Mutational analysis of an antibody Fv modelled against a bacterial glyoxalase-like protein

The target was a bacterial glyoxalase-like domain-containing protein.

Target sequence: MPEPKTAKNRLHIDIRVPGHGGAEERWARIKTEAERLVRAGGTVVEEVDRHHVVMADPEGNEFCVGAAPAS

Starting Fv, with VH and VL each numbered sequentially: VH: QVKLQQSGAEFVKAGASVKLSCKTSGYPISKQLLHWVKQSPGQGLEWIGEILEALNSINYNQKFKGKATLTVDKSSSTAYMHLNSLTSEDSAVYYCTSWQGPNASWGQGTTVTVSS VL: DIELTQSPLSLPVSLGDQASISCTSSQSLLDFHGKNLLHWYLQKPGQSPKLLIYTVSNRASGVPDRFSGSGSGTDFTLKISRVEAADLGIYFCSQDLIPPFTFGGGTKLEIK

Folding the sequences together gives this model.
């Protein structure tokens, strides 16, 4: 979902995939979750620098899939 | 409304290779998560793998690694599955299918018959 | 691999009967969002499989309400309240939680 406030926007990750490892392992988990969301009816809007995936739900509402904060 | 049109039946000799095609319409192929499924007489349905061009993602069932190779050609809106080193055990109907929530589309299937 | 076991393998019915088909998974199909990723397909003679029910209980587009699904975890059921001729064929359950994605062995719904 987009940021509802009118203040300066920051990157907003709506779905945070947990796990450990480096950038490649994190990207693999993000792709796996995005694929699961496609099977559930979502669509891929945009892949951003192997950091997150912008998705849309069946109603067209956009959201981001990325990694959970690092441990 | 995704439509999947598969190539015609294949009659091939053991040891040969075959490349099956799945032409899509109604939605950009790059954004479709396409699966391939094998149906053997008496063995039911087996998932071969999936491909999503938008994320440069290909996942295989380990049973089919080395047997099957999945690709997508965006310019022709066509997905391909290449099967190598065919044996009689590869004789089956092969489906391409797009799974997306309440909307699952299946191709009509391609029959592959492998002769010894 | 997740094994899906269907019961019965053959289900003879009369038109108008209620039918019930079981699918048991070798492990839980619950994902981290709290959804059970279990689906049902019907394959009529000479046709490709067609999605009936997704995520346990949601009917696919155009599927009549006499089809219903239930269950959670490892045990799932498909029910048909009044069997019609168009319902005859082979029913498969499937899972897409853990690759390789797998299918049940099928249940043939046929006339007595």
């Amino acid at each position: 979902m987009p940021e509802p406030k009118t203040a300066k926007n920051r990157l907003h990750i709506d779905i945070r995939v947990p796990g450990h490892g480096g950038a490649e392992e994190r990207w693999a988990r993000i792709k796996t979750e995005a694929e699961r969301l496609v099977r559930a009816g979502g669509t891929v809007v945009e892949e951003v620098d192997r950091h997150h995936v912008v998705m849309a739900d069946p109603e067209g509402n956009e959201f981001c899939v990325g990694a959970a904060p690092a441990s | 409304q995704v439509k999947l049109q598969q190539s015609g039946a294949e009659f091939v000799k053991a040891g040969a290779s075959v490349k099956l095609s799945c032409k899509t319409s109604g939605y950009p192929i790059s954004k479709q998560l396409l699966h391939w499924v094998k149906q053997s007489p008496g063995q039911g349905l087996e998932w071969i793998g999936e491909i999503l061009e938008a994320l440069n993602s290909i996942n295989y069932n380990q049973k089919f690694k080395g047997k099957a190779t999945l690709t997508v050609d965006k310019s022709s809106s066509t997905a391909y599955m290449h099967l190598n080193s065919l044996t009689s055990e590869d004789s089956a109907v092969y489906y391409c299918t797009s799974w997306q929530g309440p909307n699952a589309s299946w191709g009509q299937g391609t029959t592959v018959t492998v002769s010894s | 691999d997740i094994e899906l076991t269907q019961s019965p393998l053959s289900l003879p019915v009369s038109l108008g009967d209620q039918a019930s088909i079981s699918c048991t998974s070798s492990q839980s199909l619950l994902d981290f969002h709290g959804k059970n990723l279990l689906h049902w397909y019907l394959q009529k003679p000479g046709q490709s499989p067609k999605l009936l029910i997704y995520t346990v209980s949601n009917r696919a587009s155009g599927v009549p309400d006499r089809f219903s699904g239930s269950g959670s975890g490892t045990d799932f059921t498909l029910k048909i309240s009044r069997v019609e001729a168009a319902d005859l064929g082979i029913y498969f359950c499937s899972q897409d939680l853990i690759p390789p994605f797998t299918f049940g062995g099928g249940t043939k719904l046929e006339i007595k």

All structures and outcomes described here were computational predictions, and none was tested by experiment.

The first mutant, VH A54I in CDR-H2, was predicted to be beneficial. Like the alanine, the isoleucine packed against V44 on a target strand, and VH Q100 gained a contact with target V38. The larger side chain probably covered the hydrophobic valine more fully. This mutant became the running best.

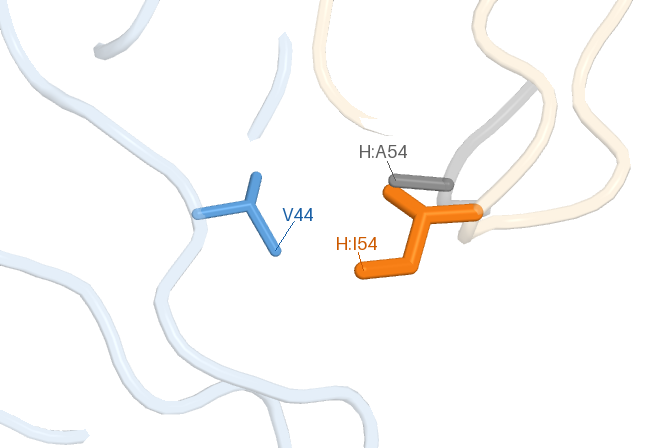
VH A54I beside target V44, with the old side chain in gray, the new one in orange and target residues in blue. Each close-up shows one of several predicted models, with close polar atoms joined by dashes; some don't hold up in repeat predictions, and the text doesn't count them.

Combining VH K31I, VH N59L and VL F101Y was strongly disfavored by the calculation, and no reliable complex emerged. In the running best, VH K31 hydrogen-bonded to the backbone of target V45, VH N59 hydrogen-bonded to target E35, and VL F101 lay against target R39. Aliphatic side chains cannot form such hydrogen bonds, a plausible cause, although the individual effects could not be separated.

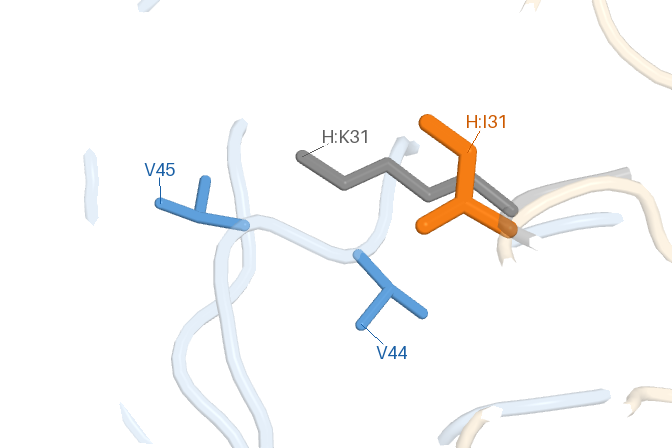
VH K31I, superimposed on the earlier pose, with target V44 and V45.

VH L52Y, in CDR-H2, ranked worse. The leucine had only grazed target E35 and V44, whereas the tyrosine packed against both and against V38. New contacts also formed with target I15, R36 and P58, but VH L33 lost target E35, and VH Q100 stopped packing on target V38 and G41. Accommodating the tyrosine may have cost more in neighboring contacts than it returned.

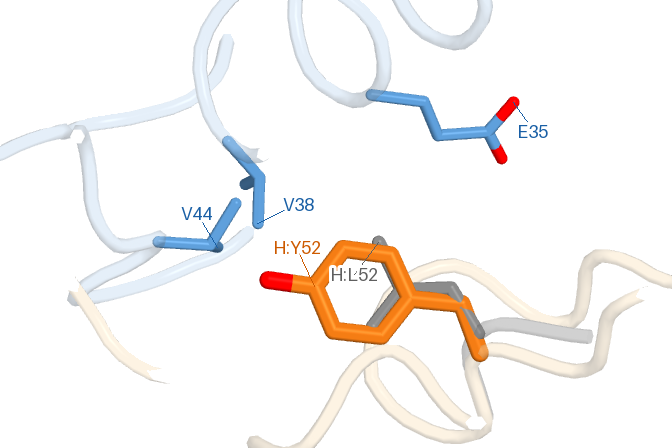
VH L52Y with target E35, V38 and V44.

The mutant carrying VH Y27F, L33I and W99G was predicted to be deleterious. VH position 27 remained at the margin of target T43, VH I33 kept target V38 and R39 but lost E35, and VH G99 gave up the tryptophan's light contact with V38 and R39. VH Q100 also lost its packing and its hydrogen bond to the backbone of target G42. Replacing tryptophan with flexible glycine may have loosened CDR-H3, though that mutation was not examined alone.

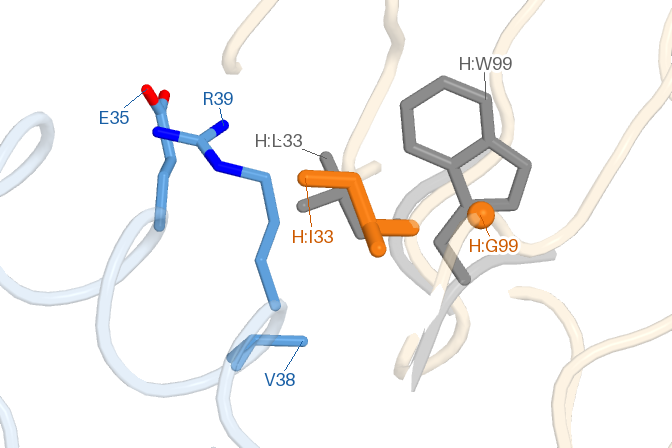
VH L33I and W99G with target E35, V38 and R39.

On its own, VH L55Q ranked far worse. This CDR-H2 leucine had packed among target W27, K31, E47 and V53, between the helix and the strands. The glutamine still touched target K31 and E47 and formed hydrogen bonds with K31 and E35, but lost W27 and V53. The site therefore seemed to reward hydrophobic packing more than added polar bonds.

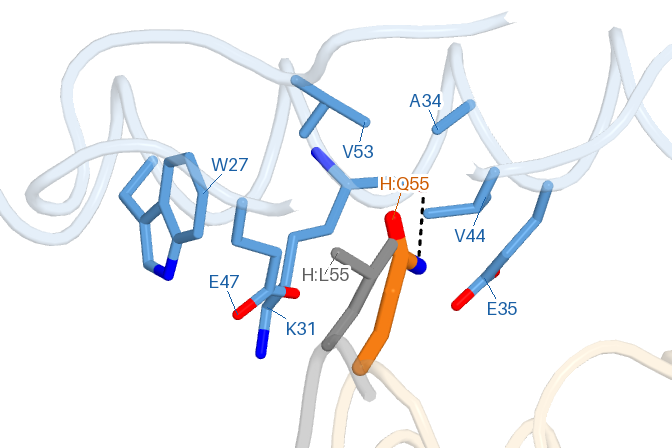
VH L55Q with target W27, K31, A34, E35, V44, E47 and V53.

The calculation strongly disfavored VH L33Q together with VH L52H. The Fv adopted a different pose, in which VH Q33 hydrogen-bonded to target E33 and R36 instead of packing on E35, V38 and R39, and VH H52 moved to target A40. Two polar side chains were presumably a poor match for the hydrophobic surface around target V38 and V44.

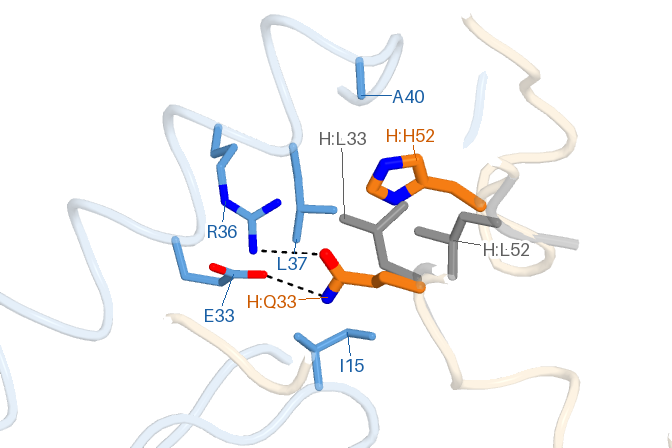
VH L33Q and L52H, with the old binder superimposed on the new pose, near target I15, E33, R36, L37 and A40.

A mutant with VH L55E, VL D96Y and VL F101Q ranked far worse and yielded no dependable pose. It placed a negative charge where the VH leucine had packed beside target E47, and it replaced two CDR-L3 residues that had rested on target R39. Any of these changes could have been responsible.

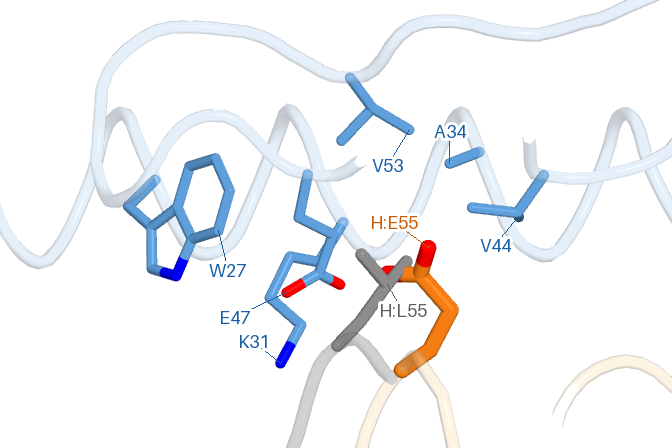
VH L55E with target W27, K31, A34, V44, E47 and V53.

VH K31V, E50Q and L55D were together predicted to be highly deleterious, and the Fv could not be placed with confidence. Neutralizing VH E50 removed a like charge near target E35, but also the basis of a salt bridge to target R39. Valine could not reproduce the lysine's hydrogen bond to target V45, and aspartate probably suited the hydrophobic site of VH L55 poorly.

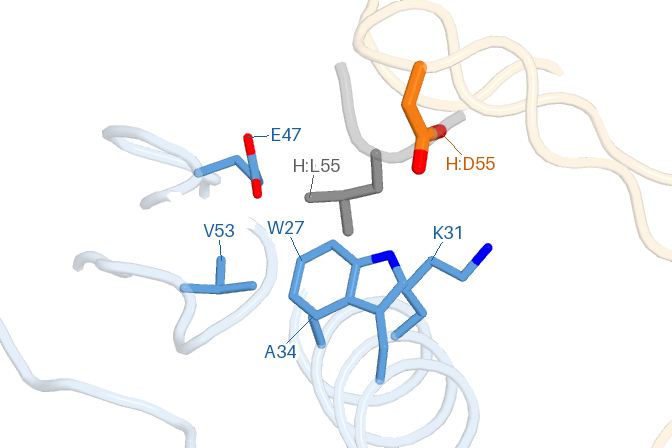
VH L55D, superimposed on the earlier pose, with target W27, K31, A34, E47 and V53.

The single mutation VH Q100W, in CDR-H3, was disfavored. The glutamine had packed on target V38 and G41 and hydrogen-bonded to the backbone of G42, in the loop following the helix. The tryptophan made no lasting contact, the backbone hydrogen bond between VH G101 and target R39 disappeared, and VH L33 lost target E35. This loop appeared to suit a slender polar side chain better than a bulky ring.

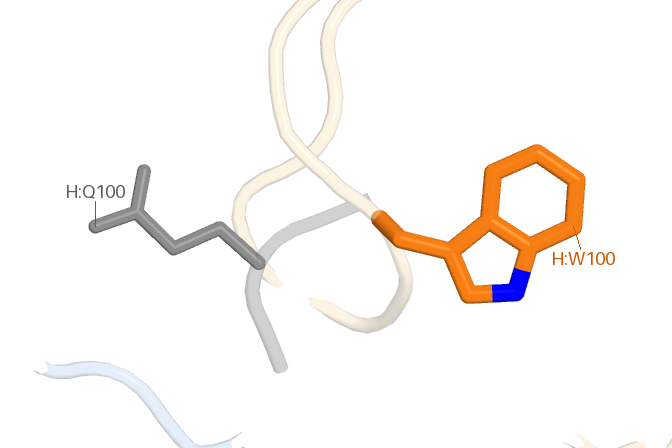
VH Q100W, with the old binder superimposed on the new pose and no target residue near enough to be drawn.

The combination of VH Q32I, L52F and N56L ranked better. VH F52 packed on target E35, V38 and V44, while VH L33 lost target R39. VH position 32 stayed clear of the target, and VH position 56 still only brushed target K31. The phenylalanine was thus the likeliest contributor, but tyrosine had reached the same residues and ranked worse, so either the absent hydroxyl or the accompanying mutations may have made the difference. All three were carried into the running best.

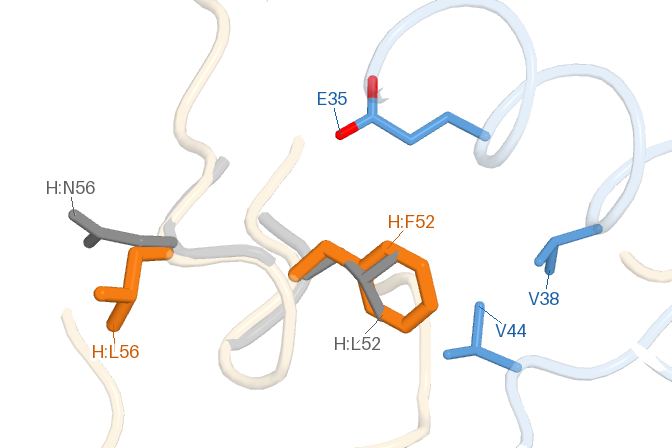
VH L52F and N56L with target E35, V38 and V44.

Introducing VH L33M, L55S and N59Y was strongly disfavored and left no credible pose. The replaced residues had all met the target helix: VH L33 at E35 and V38, VH L55 at K31, and VH N59 through its hydrogen bond to E35. Serine was probably too small and polar to stand in for the leucine, although the other mutations may have contributed.

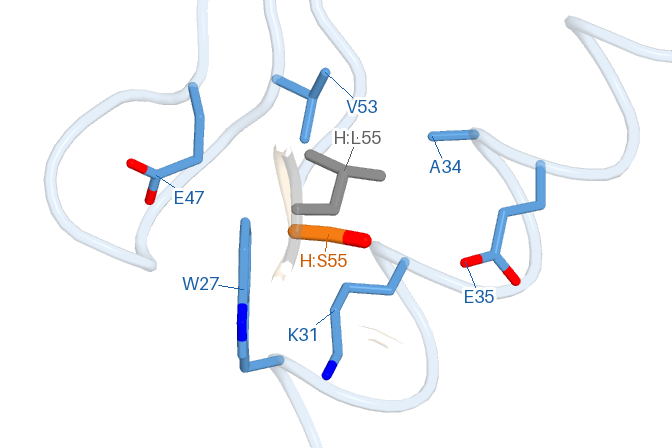
VH L55S, superimposed on the earlier pose, with target W27, K31, A34, E35, E47 and V53.

With VH E50D, VH I54F and VL D96Y, the design ranked far worse. VH D50 preserved the salt bridge to target R39, but VL Y96 scarcely reached that arginine, losing the aspartate's salt bridge, backbone hydrogen bond and packing. VH F54 extended beyond target V44 to E47 and V53, both of which VH L55 lost, suggesting that the ring crowded out its neighbor. New contacts with the target V44 backbone and P58 evidently did not compensate.

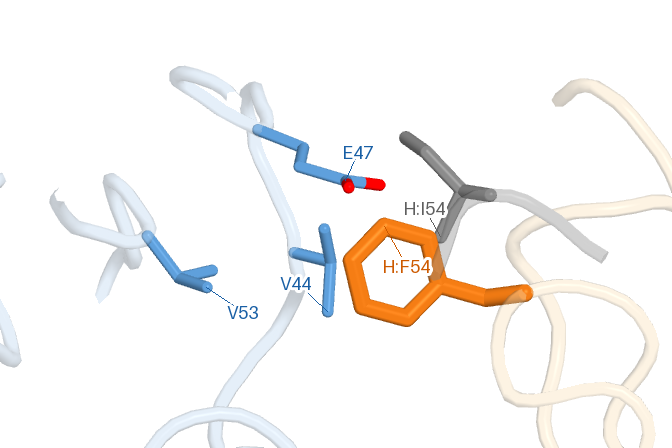
VH I54F with target V44, E47 and V53.

VH Y27F paired with VH G101L was favored by the calculation. In CDR-H1, F27 now packed on target T43, and in CDR-H3, L101 kept the backbone hydrogen bond to target R39 while adding side-chain contact with A40. This extra nonpolar packing apparently outweighed the loss of the salt bridge from VH E50 to target R39 and of the contact between VH Q100 and target V38. Neither mutation was isolated, and both entered the running best.

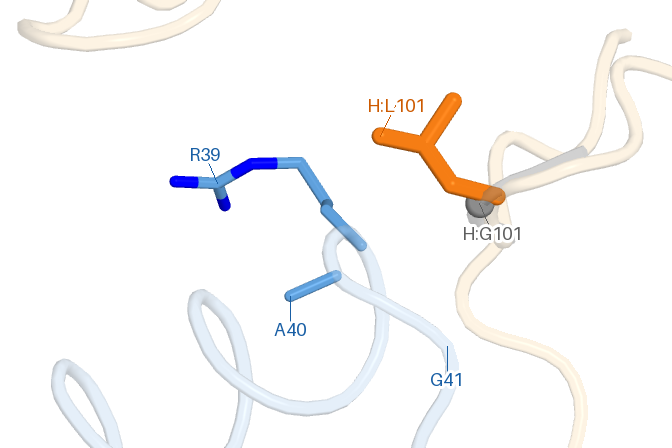
VH G101L with target R39, A40 and G41.

The VH mutations F27Q, K31V and I54F were predicted to be severely deleterious, with no trustworthy complex obtained. They altered residues that had contacted target T43, V45 and V44, respectively, and may jointly have undone recognition of that strand.

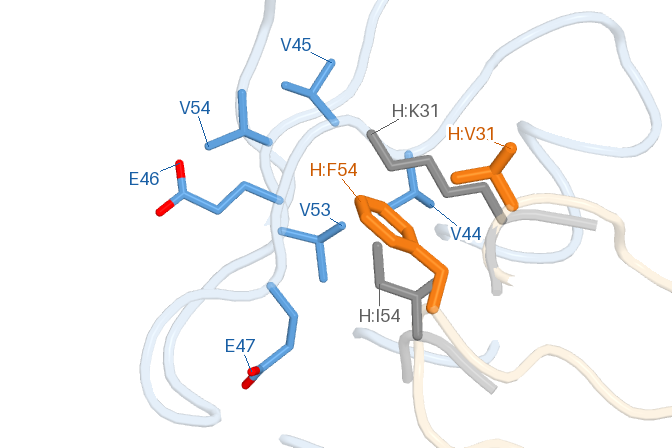
VH I54F and K31V, superimposed on the earlier pose, with target V44, V45, E46, E47, V53 and V54.

VH L33F with VL F101I ranked far worse. VH F33 packed on target R39 as well as E35 and V38, but VL I101 retained only a glancing contact with R39, and VH N59 lost its hydrogen bond to target E35. Crowding by the new VH ring, loss of the VL ring against the arginine, or both could account for the result.

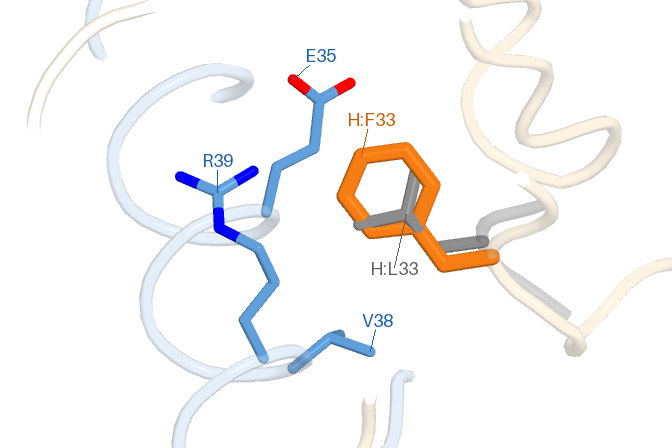
VH L33F with target E35, V38 and R39.

The best design overall carried VH Y27F, Q32I, L52F, A54I, N56L and G101L, with VL unchanged. It ranked far better than the starting Fv, and its interface was predicted with confidence.

Final sequence: VH: QVKLQQSGAEFVKAGASVKLSCKTSGFPISKILLHWVKQSPGQGLEWIGEIFEILLSINYNQKFKGKATLTVDKSSSTAYMHLNSLTSEDSAVYYCTSWQLPNASWGQGTTVTVSS VL: DIELTQSPLSLPVSLGDQASISCTSSQSLLDFHGKNLLHWYLQKPGQSPKLLIYTVSNRASGVPDRFSGSGSGTDFTLKISRVEAADLGIYFCSQDLIPPFTFGGGTKLEIK

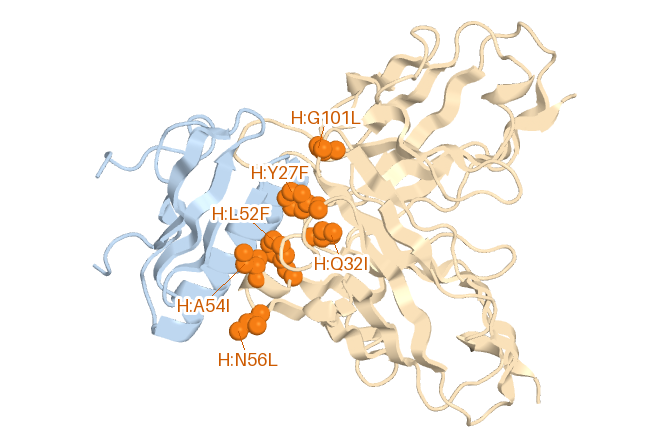
The final complex, with the target in pale blue, the Fv in pale orange and side chains differing from the start as orange spheres.

Overall, the predictions favored hydrophobic side chains of fitting size across the target's helix and adjacent strands: leucine at VH 33 and phenylalanine at VH 52 over target E35 and V38, isoleucine at VH 54 on V44, and leucine at VH 55 among K31, E47 and V53. At the margins, the favored design placed VH F27 on target T43 and VH L101 on target A40. It retained polar partners for the target backbone, with VH K31 at V45 and VH Q100 at G42, and for target E35, through VH S57 and N59. Target R39 was held by the acidic VL D96, the aromatic VL F101 and the backbone of VH 101, while VL D31 and H33 engaged target R36. The clearest changes to avoid were a polar residue at VH 55, tryptophan at VH 100 and tyrosine at VH 52. Phenylalanine at VH 54 and replacements of VH K31, L33 or N59 or of VL D96 or F101 were also disfavored, although only ever in combination with other mutations.